# A nanobody against a DciA family protein, edit by edit

Let's begin with a proline. It sits in a loop just beyond a helix, offering a rigid, greasy ring and a backbone carbonyl to whatever approaches. It belongs to our target, a DciA family protein from Streptomycetaceae, of which we may be seeing only one domain.

Here is the target: MSLRTPEWFAPLDRWWLPAVGQDLARNVTPLGLDGQDRLHLTCSTRVWQIQTRLLEQPLTTRVNRCTPQTVAGIVAHVAGQR

And here is our starting nanobody, a single antibody domain: QVQLVESGGGLVQAGGSLRLSCAASGLTFSDYKMGWFRQAPGKEREFVAAIMVSGITFYADSVKGRFTISRDNSKNTQYLQMNSLKPEDTAVYYCAASGPGRGLRPGKVQYWGQGTQVTVSS

Predicted structure:
């Protein structure tokens, strides 16, 4: 799967940090968008992966208030895993 | 019905400034992503600037440092301050608005204004 980073994607501090707050942003990092416009995230631990998945709807809503393109959802990965 | 009306376009010398306004009726701007696009003759409509519901702003690289988007929710109006204008900025400028679940790509924009002409002479 190839991920795309649109022009608004960097720097993450512009939209990601305001959307999700410091605690989540320290542990969960956006990687890019897939072909279905889902936002792929890398999580520092499995606990953060589980929490991020449980919060998919509120996170998607918060992100979409801060970005010029809407994301359709999230896909959470654990760092160092494929 | 929702209407977006641009104003403030005109003819200006290179290096000059213009302030575009976009007033809305039938919607409350504080709930919408707002933006500006432009289209020069023979070219596709291109992104210029946007302000999100959160207040976060985005700019095309070609206008960063020269243009500033803002909004006044009490007046239901957004603004584009254009400084240090160049002949390359000559285009019809369009106001755009999209609700919280919609994007600001041209094909996803929910409402467009009629456009206002900006012409920058050398």
């Amino acid at each position: 799967m190839s991920l795309r980073t649109p022009e608004w994607f960097a720097p993450l501090d512009r939209w990601w940090l305001p959307a999700v707050g410091q605690d989540l942003a320290r542990n969960v990092t956006p990687l890019g968008l897939d072909g279905q416009d889902r936002l792929h995230l890398t999580c520092s631990t499995r606990v953060w992966q589980i929490q991020t998945r449980l919060l998919e709807q509120p996170l998607t809503t918060r992100v979409n208030r801060c970005t010029p393109q809407t994301v359709a959802g999230i896909v959470a990965h654990v760092a160092g895993q494929r | 019905q929702v209407q977006l009306v641009e104003s403030g376009g005109g003819l200006v010398q290179a290096g000059g400034s213009l302030r575009l306004s976009c007033a809305a009726s039938g919607l409350t701007f504080s709930d919408y992503k707002m933006g500006w696009f432009r289209q020069a003759p023979g070219k596709e409509r291109e992104f210029v600037a946007a302000i999100m519901v959160s207040g976060i702003t985005f700019y095309a690289d070609s206008v960063k440092g020269r243009f500033t988007i803002s909004r006044d929710n009490s007046k239901n109006t957004q603004y584009l301050q254009m400084n240090s204008l160049k002949p390359e900025d000559t285009a019809v400028y369009y106001c755009a608005a999209s609700g919280p679940g919609r994007g600001l790509r041209p094909g996803k924009v929910q409402y467009w204004g009629q456009g206002t002409q900006v012409t920058v002479s050398s």

Every structure and outcome you'll meet is a computer's prediction, with no bench measurement behind it. Numbering runs sequentially along each chain, without an antibody scheme.

Our proline is the target's Pro68, in a loop running from Thr67 to Thr70. The helix before it supplies Asn64, Arg65 and Cys66. Nearby lie the target's helical Arg14, Trp15 and Pro18, and its loop residues Glu7 and Trp8. The nanobody meets this surface with its three binding loops, CDR1, CDR2 and CDR3. Every edit is in the nanobody, and each variant is built on the best design so far, initially the starting one.

## p.Lys33Asn and p.Met52Gly

In the variant carrying p.Lys33Asn and p.Met52Gly, predicted recognition of the target is poorer. Beforehand, Lys33 in CDR1 hydrogen-bonds to the backbone of the target's Asn64 and Thr67, while Met52 in CDR2 rests against its Cys66, Thr67 and Pro68. Afterwards, the binder cannot be placed with confidence. Asparagine shortens the reach and glycine removes a side chain altogether, so either could be responsible. We keep neither.

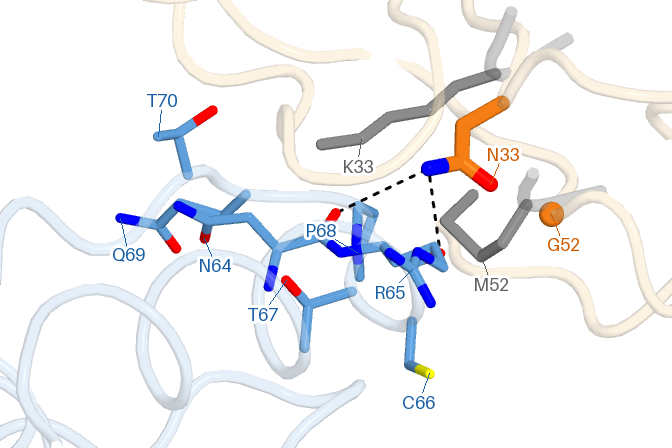
The p.Lys33Asn and p.Met52Gly edits beside target residues Asn64 to Thr70, with old side chains gray, new ones orange and target residues blue. In every panel, a dashed line is a polar contact in that particular model; only those that persist from model to model count as bonds in the text.

## p.Leu104Arg

The predicted affinity of the p.Leu104Arg variant comes out behind that of the starting design. Leu104, in CDR3, makes a backbone-to-backbone hydrogen bond with the target's Pro68. Arginine could in principle do the same, yet no reliable pose emerges. Perhaps a long, charged side chain unsettles the loop. Leucine stays.

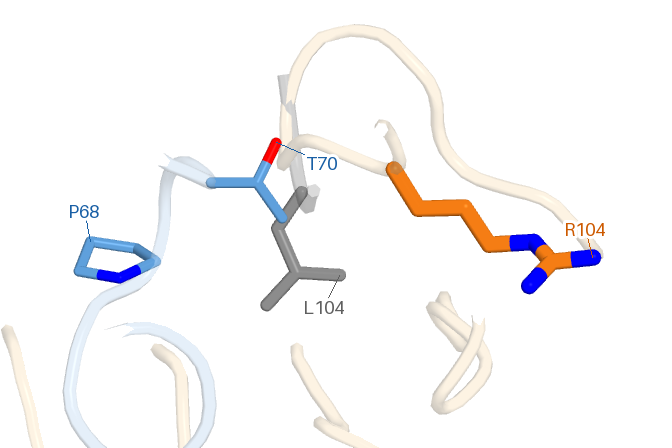
The p.Leu104Arg variant laid onto the earlier design's pose, near target Pro68 and Thr70.

## p.Ile56Glu

When introduced into this binder, p.Ile56Glu is predicted to impair binding. Ile56, in CDR2, nestles against the target's Arg14, Pro18 and Cys66, and with glutamate the docking becomes uncertain. A carboxylate is costly to pull out of water, which may make it a poor substitute on this largely nonpolar surface. We retain isoleucine.

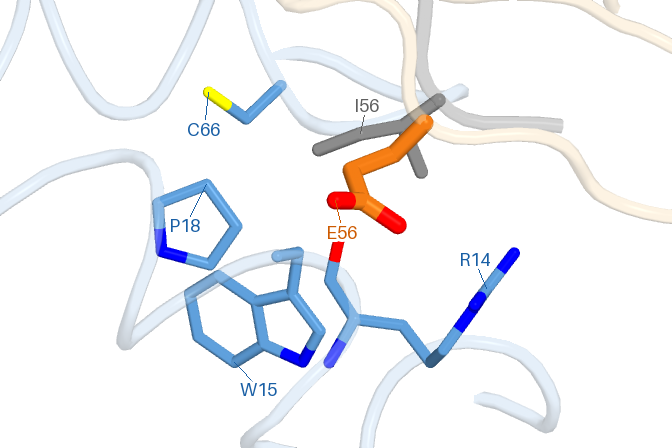
The p.Ile56Glu edit with target Arg14, Trp15, Pro18 and Cys66.

## p.Thr57Asp

Following p.Thr57Asp, the modelled complex is about equally stable. Thr57, in CDR2, hydrogen-bonds to the target's Arg14 through its backbone, so its side chain may matter little. Treat this tie cautiously, though: the variant has no dependable pose, and we can't tell whether that bond survives. The starting design remains our reference.

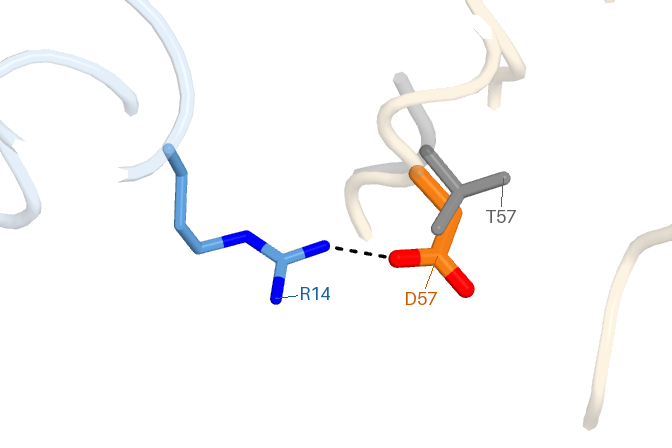
The p.Thr57Asp edit with target Arg14.

## p.Met52Val

In the p.Met52Val variant, predicted recognition is far better. Valine touches the same target residues as methionine: Cys66, Thr67 and Pro68. So look at its neighbors. The binder's Lys33 now reaches the target's Pro68, its Phe58 meets Cys66, and the backbone of its Arg102 hydrogen-bonds to Thr70.

A reasonable inference is that a compact, branched side chain preserves the nonpolar contact while letting the surrounding loops settle closer. This becomes the best design so far.

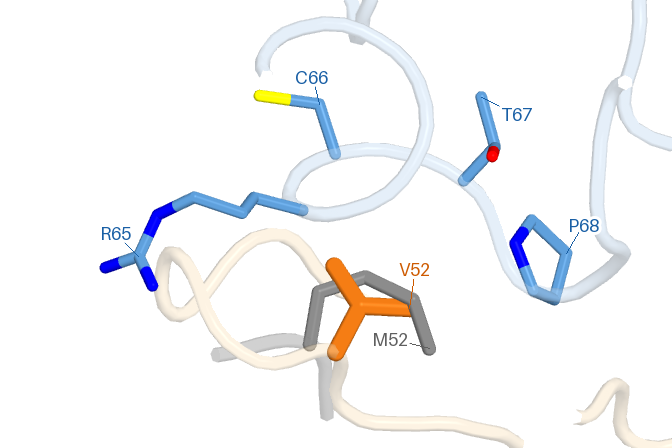
The p.Met52Val edit with target Arg65, Cys66, Thr67 and Pro68.

## p.Lys33Asn and p.Phe58Tyr

Set against the best design so far, the variant with p.Lys33Asn and p.Phe58Tyr comes out behind in predicted affinity. Asn33 only grazes the target's Asn64, giving up lysine's hydrogen bonds and its contact with Pro68. In CDR2, Phe58 lies against the target's Trp8, Arg14, Trp15 and Cys66 through Pro68. Tyrosine keeps most of that, leaves Trp15, and trades packing against Cys66 for a hydrogen bond to its backbone.

Elsewhere, the binder's Val52 loses touch with Thr67, and its Arg102 releases Thr70. This variant alone can't apportion the loss, and we set the pair aside.

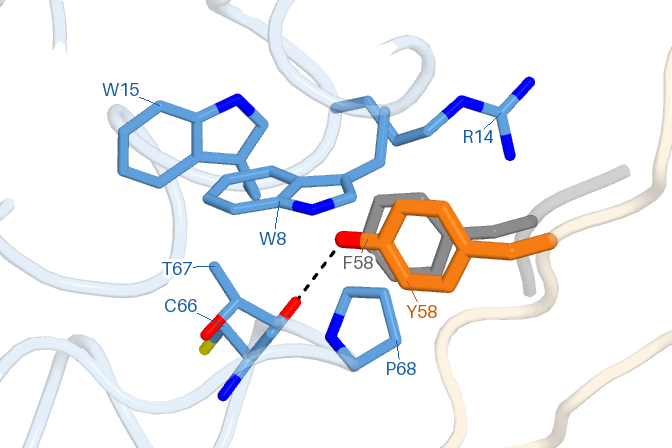
The p.Phe58Tyr edit with target Trp8, Arg14, Trp15 and Cys66 to Pro68.

## p.Phe58Tyr

Introduced by itself, p.Phe58Tyr improves predicted binding. Again the ring keeps most of phenylalanine's contacts, and the hydroxyl offers a hydrogen bond to the target's Cys66 backbone, a plausible source of the gain. The binder's Lys33 adds a bond to the Gln69 backbone, and its Ile56 picks up Trp15. In exchange, its Thr57 loses the bond to Arg14, and its Arg105 loses a salt bridge with the target's Asp37.

We carry tyrosine forward. Notice that this comparison also points to p.Lys33Asn as the liability in the previous pair.

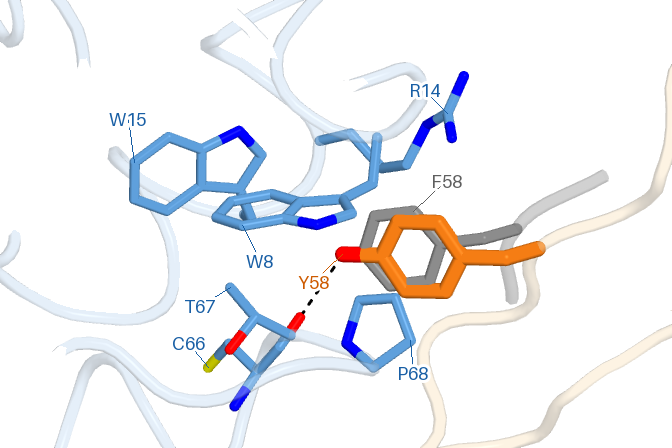
The p.Phe58Tyr edit among target Trp8, Arg14, Trp15, Cys66, Thr67 and Pro68.

## p.Val53Ala and p.Tyr58His

Following p.Val53Ala and p.Tyr58His, the modelled complex is much less stable. In CDR2, Ala53 still touches the target's Arg65 but lacks valine's backbone hydrogen bond to it. His58 keeps the bond to Cys66 and the contacts with Trp8 and Pro68, but its smaller ring misses Arg14 and Thr67.

The binder's Arg105 regains its salt bridge, while its Lys33 lets go of Gln69 and its Ile56 of Trp15. Both edits shrink a side chain, which may loosen the fit, but we can't separate their effects. Neither is kept.

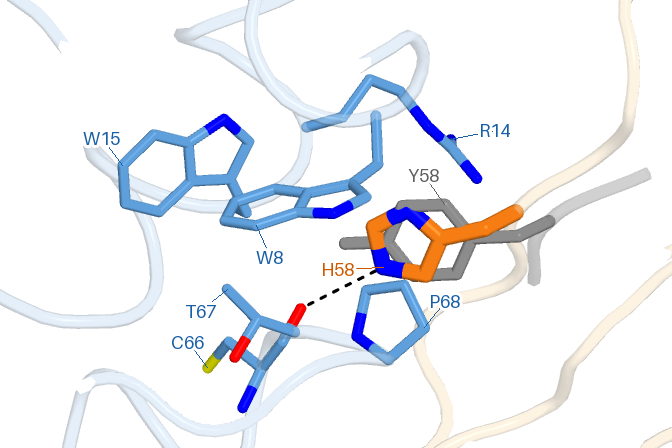
The p.Tyr58His edit with target Trp8, Arg14, Trp15 and Cys66 to Pro68.

## p.Pro100His

In the p.Pro100His variant, predicted recognition is essentially intact. Pro100, in CDR3, only skims the target's Asn64, Arg65 and Thr70, and histidine merely brushes its Thr61. Swapping one marginal contact for another apparently changes little, so proline stays.

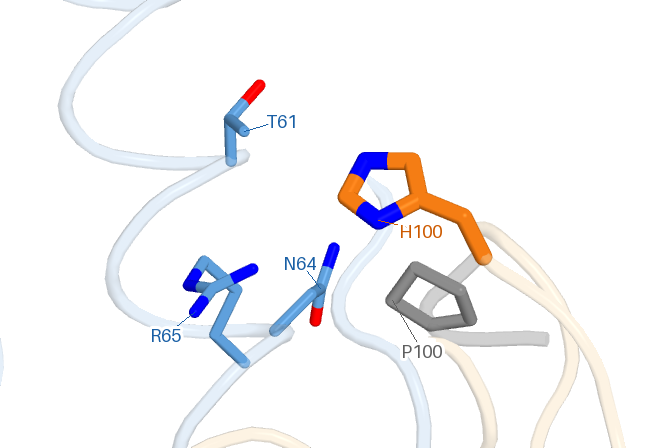
The p.Pro100His edit near target Thr61, Asn64 and Arg65.

## p.Ile56Glu

Built on the design with Val52 and Tyr58, the p.Ile56Glu variant comes out far behind in predicted affinity. This time we have a pose to inspect. Glutamate forms a salt bridge with the target's Arg14 and still touches Pro18, but abandons isoleucine's contacts with Trp15 and Cys66. The binder's Tyr58 also slips off Arg14 and Thr67.

An opposite charge next to an arginine looks attractive on paper, but here it seems unable to repay the lost nonpolar packing. We keep isoleucine.

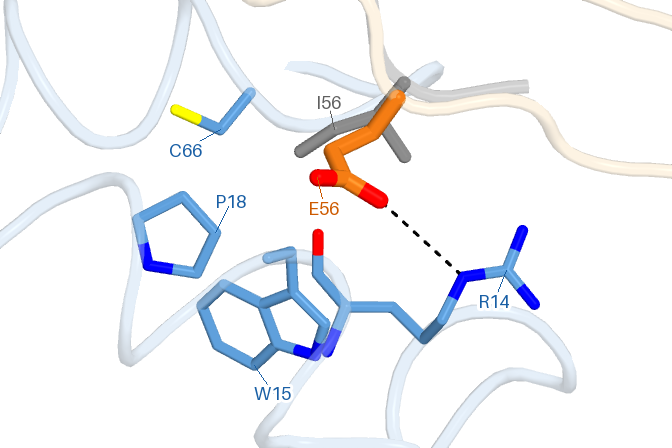
The p.Ile56Glu edit among target Arg14, Trp15, Pro18 and Cys66.

## p.Lys33Leu

When introduced into this binder, p.Lys33Leu severely impairs predicted binding. Leucine preserves the contact with the target's Pro68, but cannot make lysine's hydrogen bonds to the backbone of Asn64, Thr67 and Gln69. Together with the asparagine result, this suggests that the position needs both length and a donor at the tip, to reach the carbonyls where the helix ends. Lysine stays.

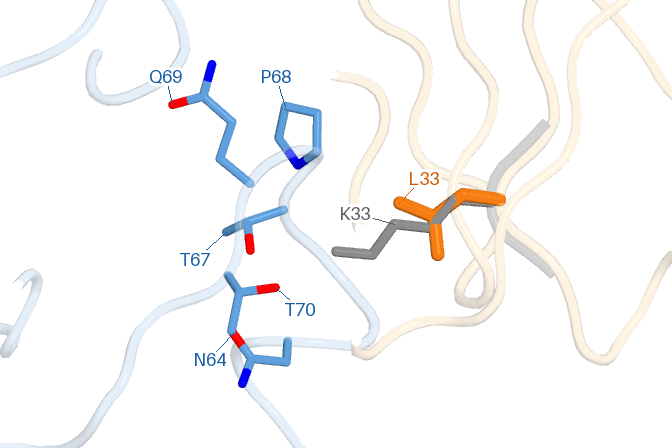
The p.Lys33Leu edit with target Asn64 and Thr67 to Thr70.

## p.Val53Gln and p.Arg105Lys

Following p.Val53Gln and p.Arg105Lys, the modelled complex is more stable. Gln53 still leans on the target's Arg65, though without valine's backbone hydrogen bond. In CDR3, Lys105 maintains arginine's contact with the target's Gln69 and avoids its close approach to the like-charged Arg4. The backbone of the binder's Leu104 gains a bond to Gln69, while its Lys33 loses one.

Relief of repulsion may help, but neither edit is tested alone, so the credit belongs to the pair. Both join the best design so far.

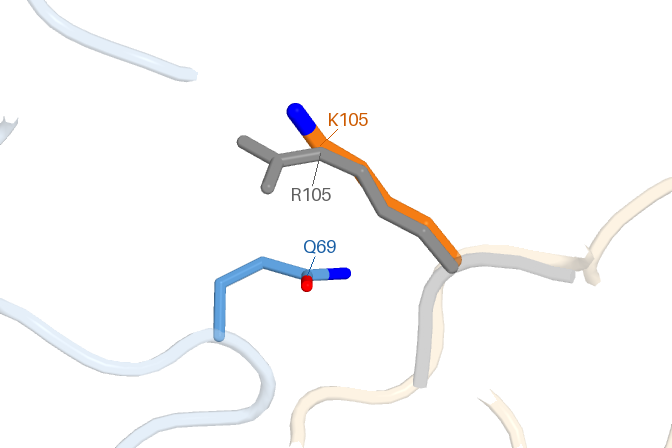
The p.Arg105Lys edit with target Gln69.

## p.Gly103Ser

In the p.Gly103Ser variant, predicted recognition is about the same. Gly103, in CDR3, hardly meets the target's loop, whereas serine rests against Gln69 and hydrogen-bonds to both the backbone and side chain of Thr70. Next door, however, the binder's Leu104 loses its bond to Gln69. The gains and the loss may cancel, and we stay with glycine.

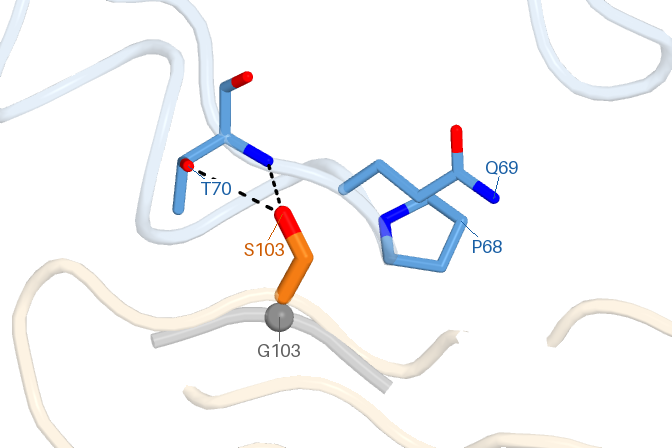
The p.Gly103Ser edit with target Pro68, Gln69 and Thr70.

## p.Val52Tyr

The predicted affinity of the p.Val52Tyr variant falls far behind that of the best design so far. Valine fits against the target's Cys66, Thr67 and Pro68, but with tyrosine no trustworthy arrangement is found. The likeliest reading is that the ring is too bulky for this spot. Valine stays.

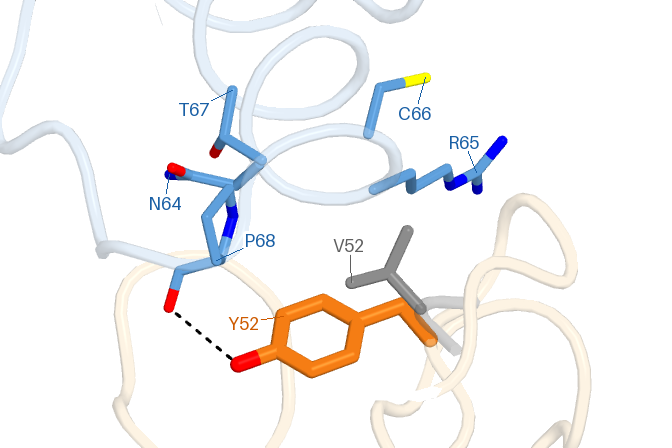
The p.Val52Tyr edit with target residues Asn64 to Pro68.

## p.Leu104Lys

Introducing p.Leu104Lys impairs predicted binding. Leucine's backbone bonds to the target's Pro68 and Gln69 disappear, and lysine finds no lasting contact. The binder's Ser54 loses touch with Cys66 and its Lys105 with Gln69, although its Lys33 gains Thr70 and its Thr57 recovers the bond to Arg14.

Recall that arginine also fares worse here. A side chain can apparently matter even when the backbone makes the contacts, perhaps by holding the loop in shape. We keep leucine.

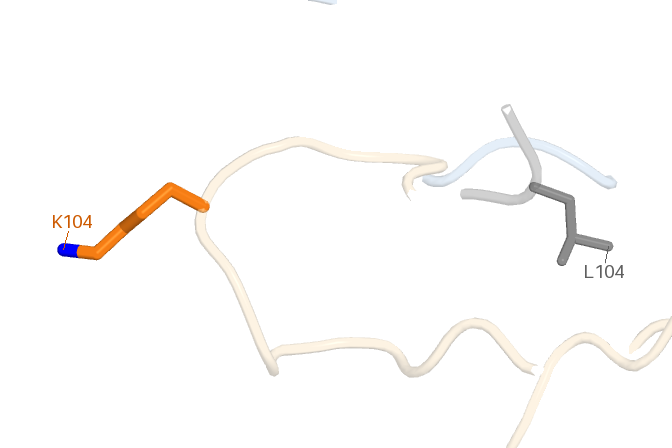
The p.Leu104Lys edit, with the old binder laid onto the new pose and no target residue close enough to be drawn.

## p.Ser54Ala

Following p.Ser54Ala, the modelled complex is roughly as stable as before. This CDR2 position loses its hydroxyl's hydrogen bond to the target's Arg65 backbone, but retains the backbone-to-backbone bond there and the contact with Cys66. The hydroxyl seems dispensable, but with nothing gained, serine remains.

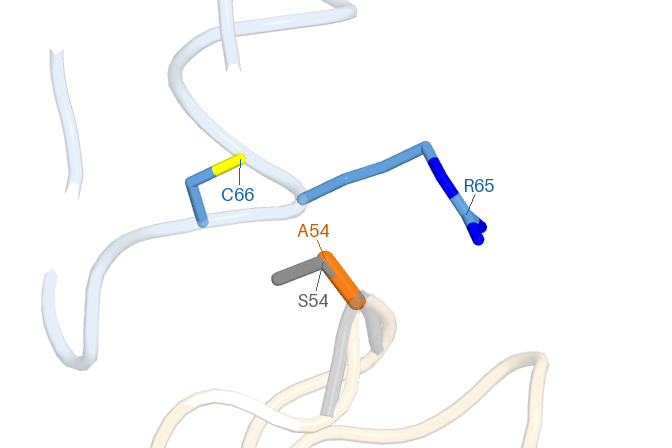
The p.Ser54Ala edit with target Arg65 and Cys66.

## p.Val52Gln

In the p.Val52Gln variant, predicted recognition is far poorer. Glutamine touches the target's Cys66, Thr67 and Pro68, just as valine does. The binder's Leu104 loses its bond to Gln69, while its framework residue Asp61 moves away from the like-charged target Glu7, which ought to help. These contacts don't explain so large a drop. Perhaps burying a longer, polar side chain is costly. Valine is retained.

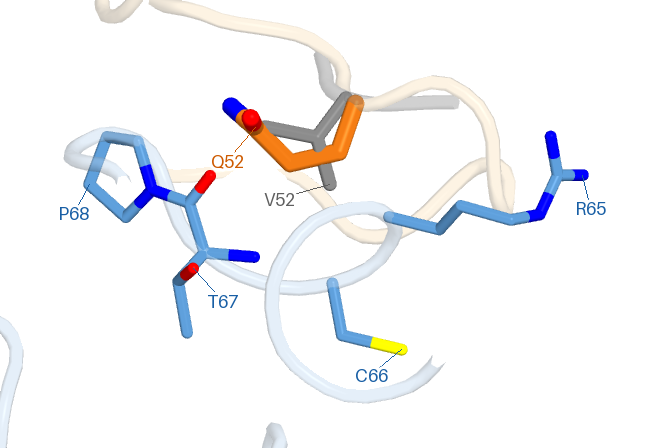
The p.Val52Gln edit with target Arg65, Cys66, Thr67 and Pro68.

## What this target wants from a binder

The best design overall carries p.Met52Val, p.Val53Gln, p.Phe58Tyr and p.Arg105Lys. Its interface is modelled with confidence, and it is predicted to bind far better than the starting nanobody.

Here is its sequence: QVQLVESGGGLVQAGGSLRLSCAASGLTFSDYKMGWFRQAPGKEREFVAAIVQSGITYYADSVKGRFTISRDNSKNTQYLQMNSLKPEDTAVYYCAASGPGRGLKPGKVQYWGQGTQVTVSS

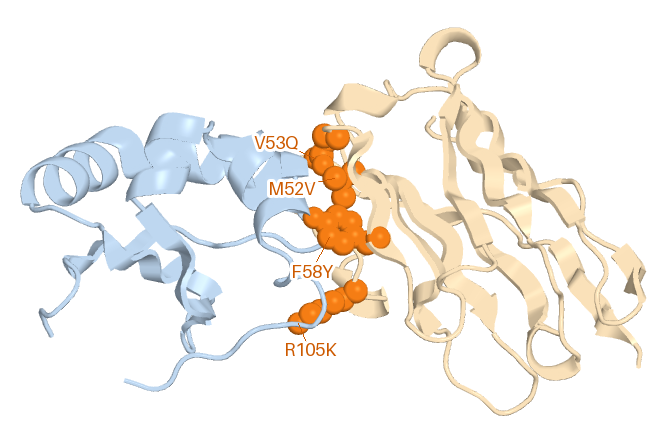
The whole final complex, with the target pale blue, the binder pale orange and side chains that differ from the start as orange spheres.

The predictions favor a close grip on the target's stretch from Asn64 to Gln69, much of it through backbone hydrogen bonds. On the binder, that means a long donor at position 33, lysine, and a small nonpolar side chain at 52, valine, against Cys66 through Pro68. Position 56 suits nonpolar isoleucine beside the target's Arg14 and Pro18. Position 58 suits tyrosine, which spans Trp8 to Pro68 and bonds to the Cys66 backbone. Leucine is preferred at 104, where the backbone holds Pro68 and Gln69, and Gln53 and Lys105 are favored as a pair.

The computed outcomes are indifferent to the edits tried at binder positions 54, 100 and 103 and, less certainly, 57. They argue against shortening Lys33 or removing its amine, against bulk or polarity at 52, against a negative charge at 56 and against a positive one at 104. Above all, they favor new polar contacts that leave the surrounding packing and backbone bonds largely in place.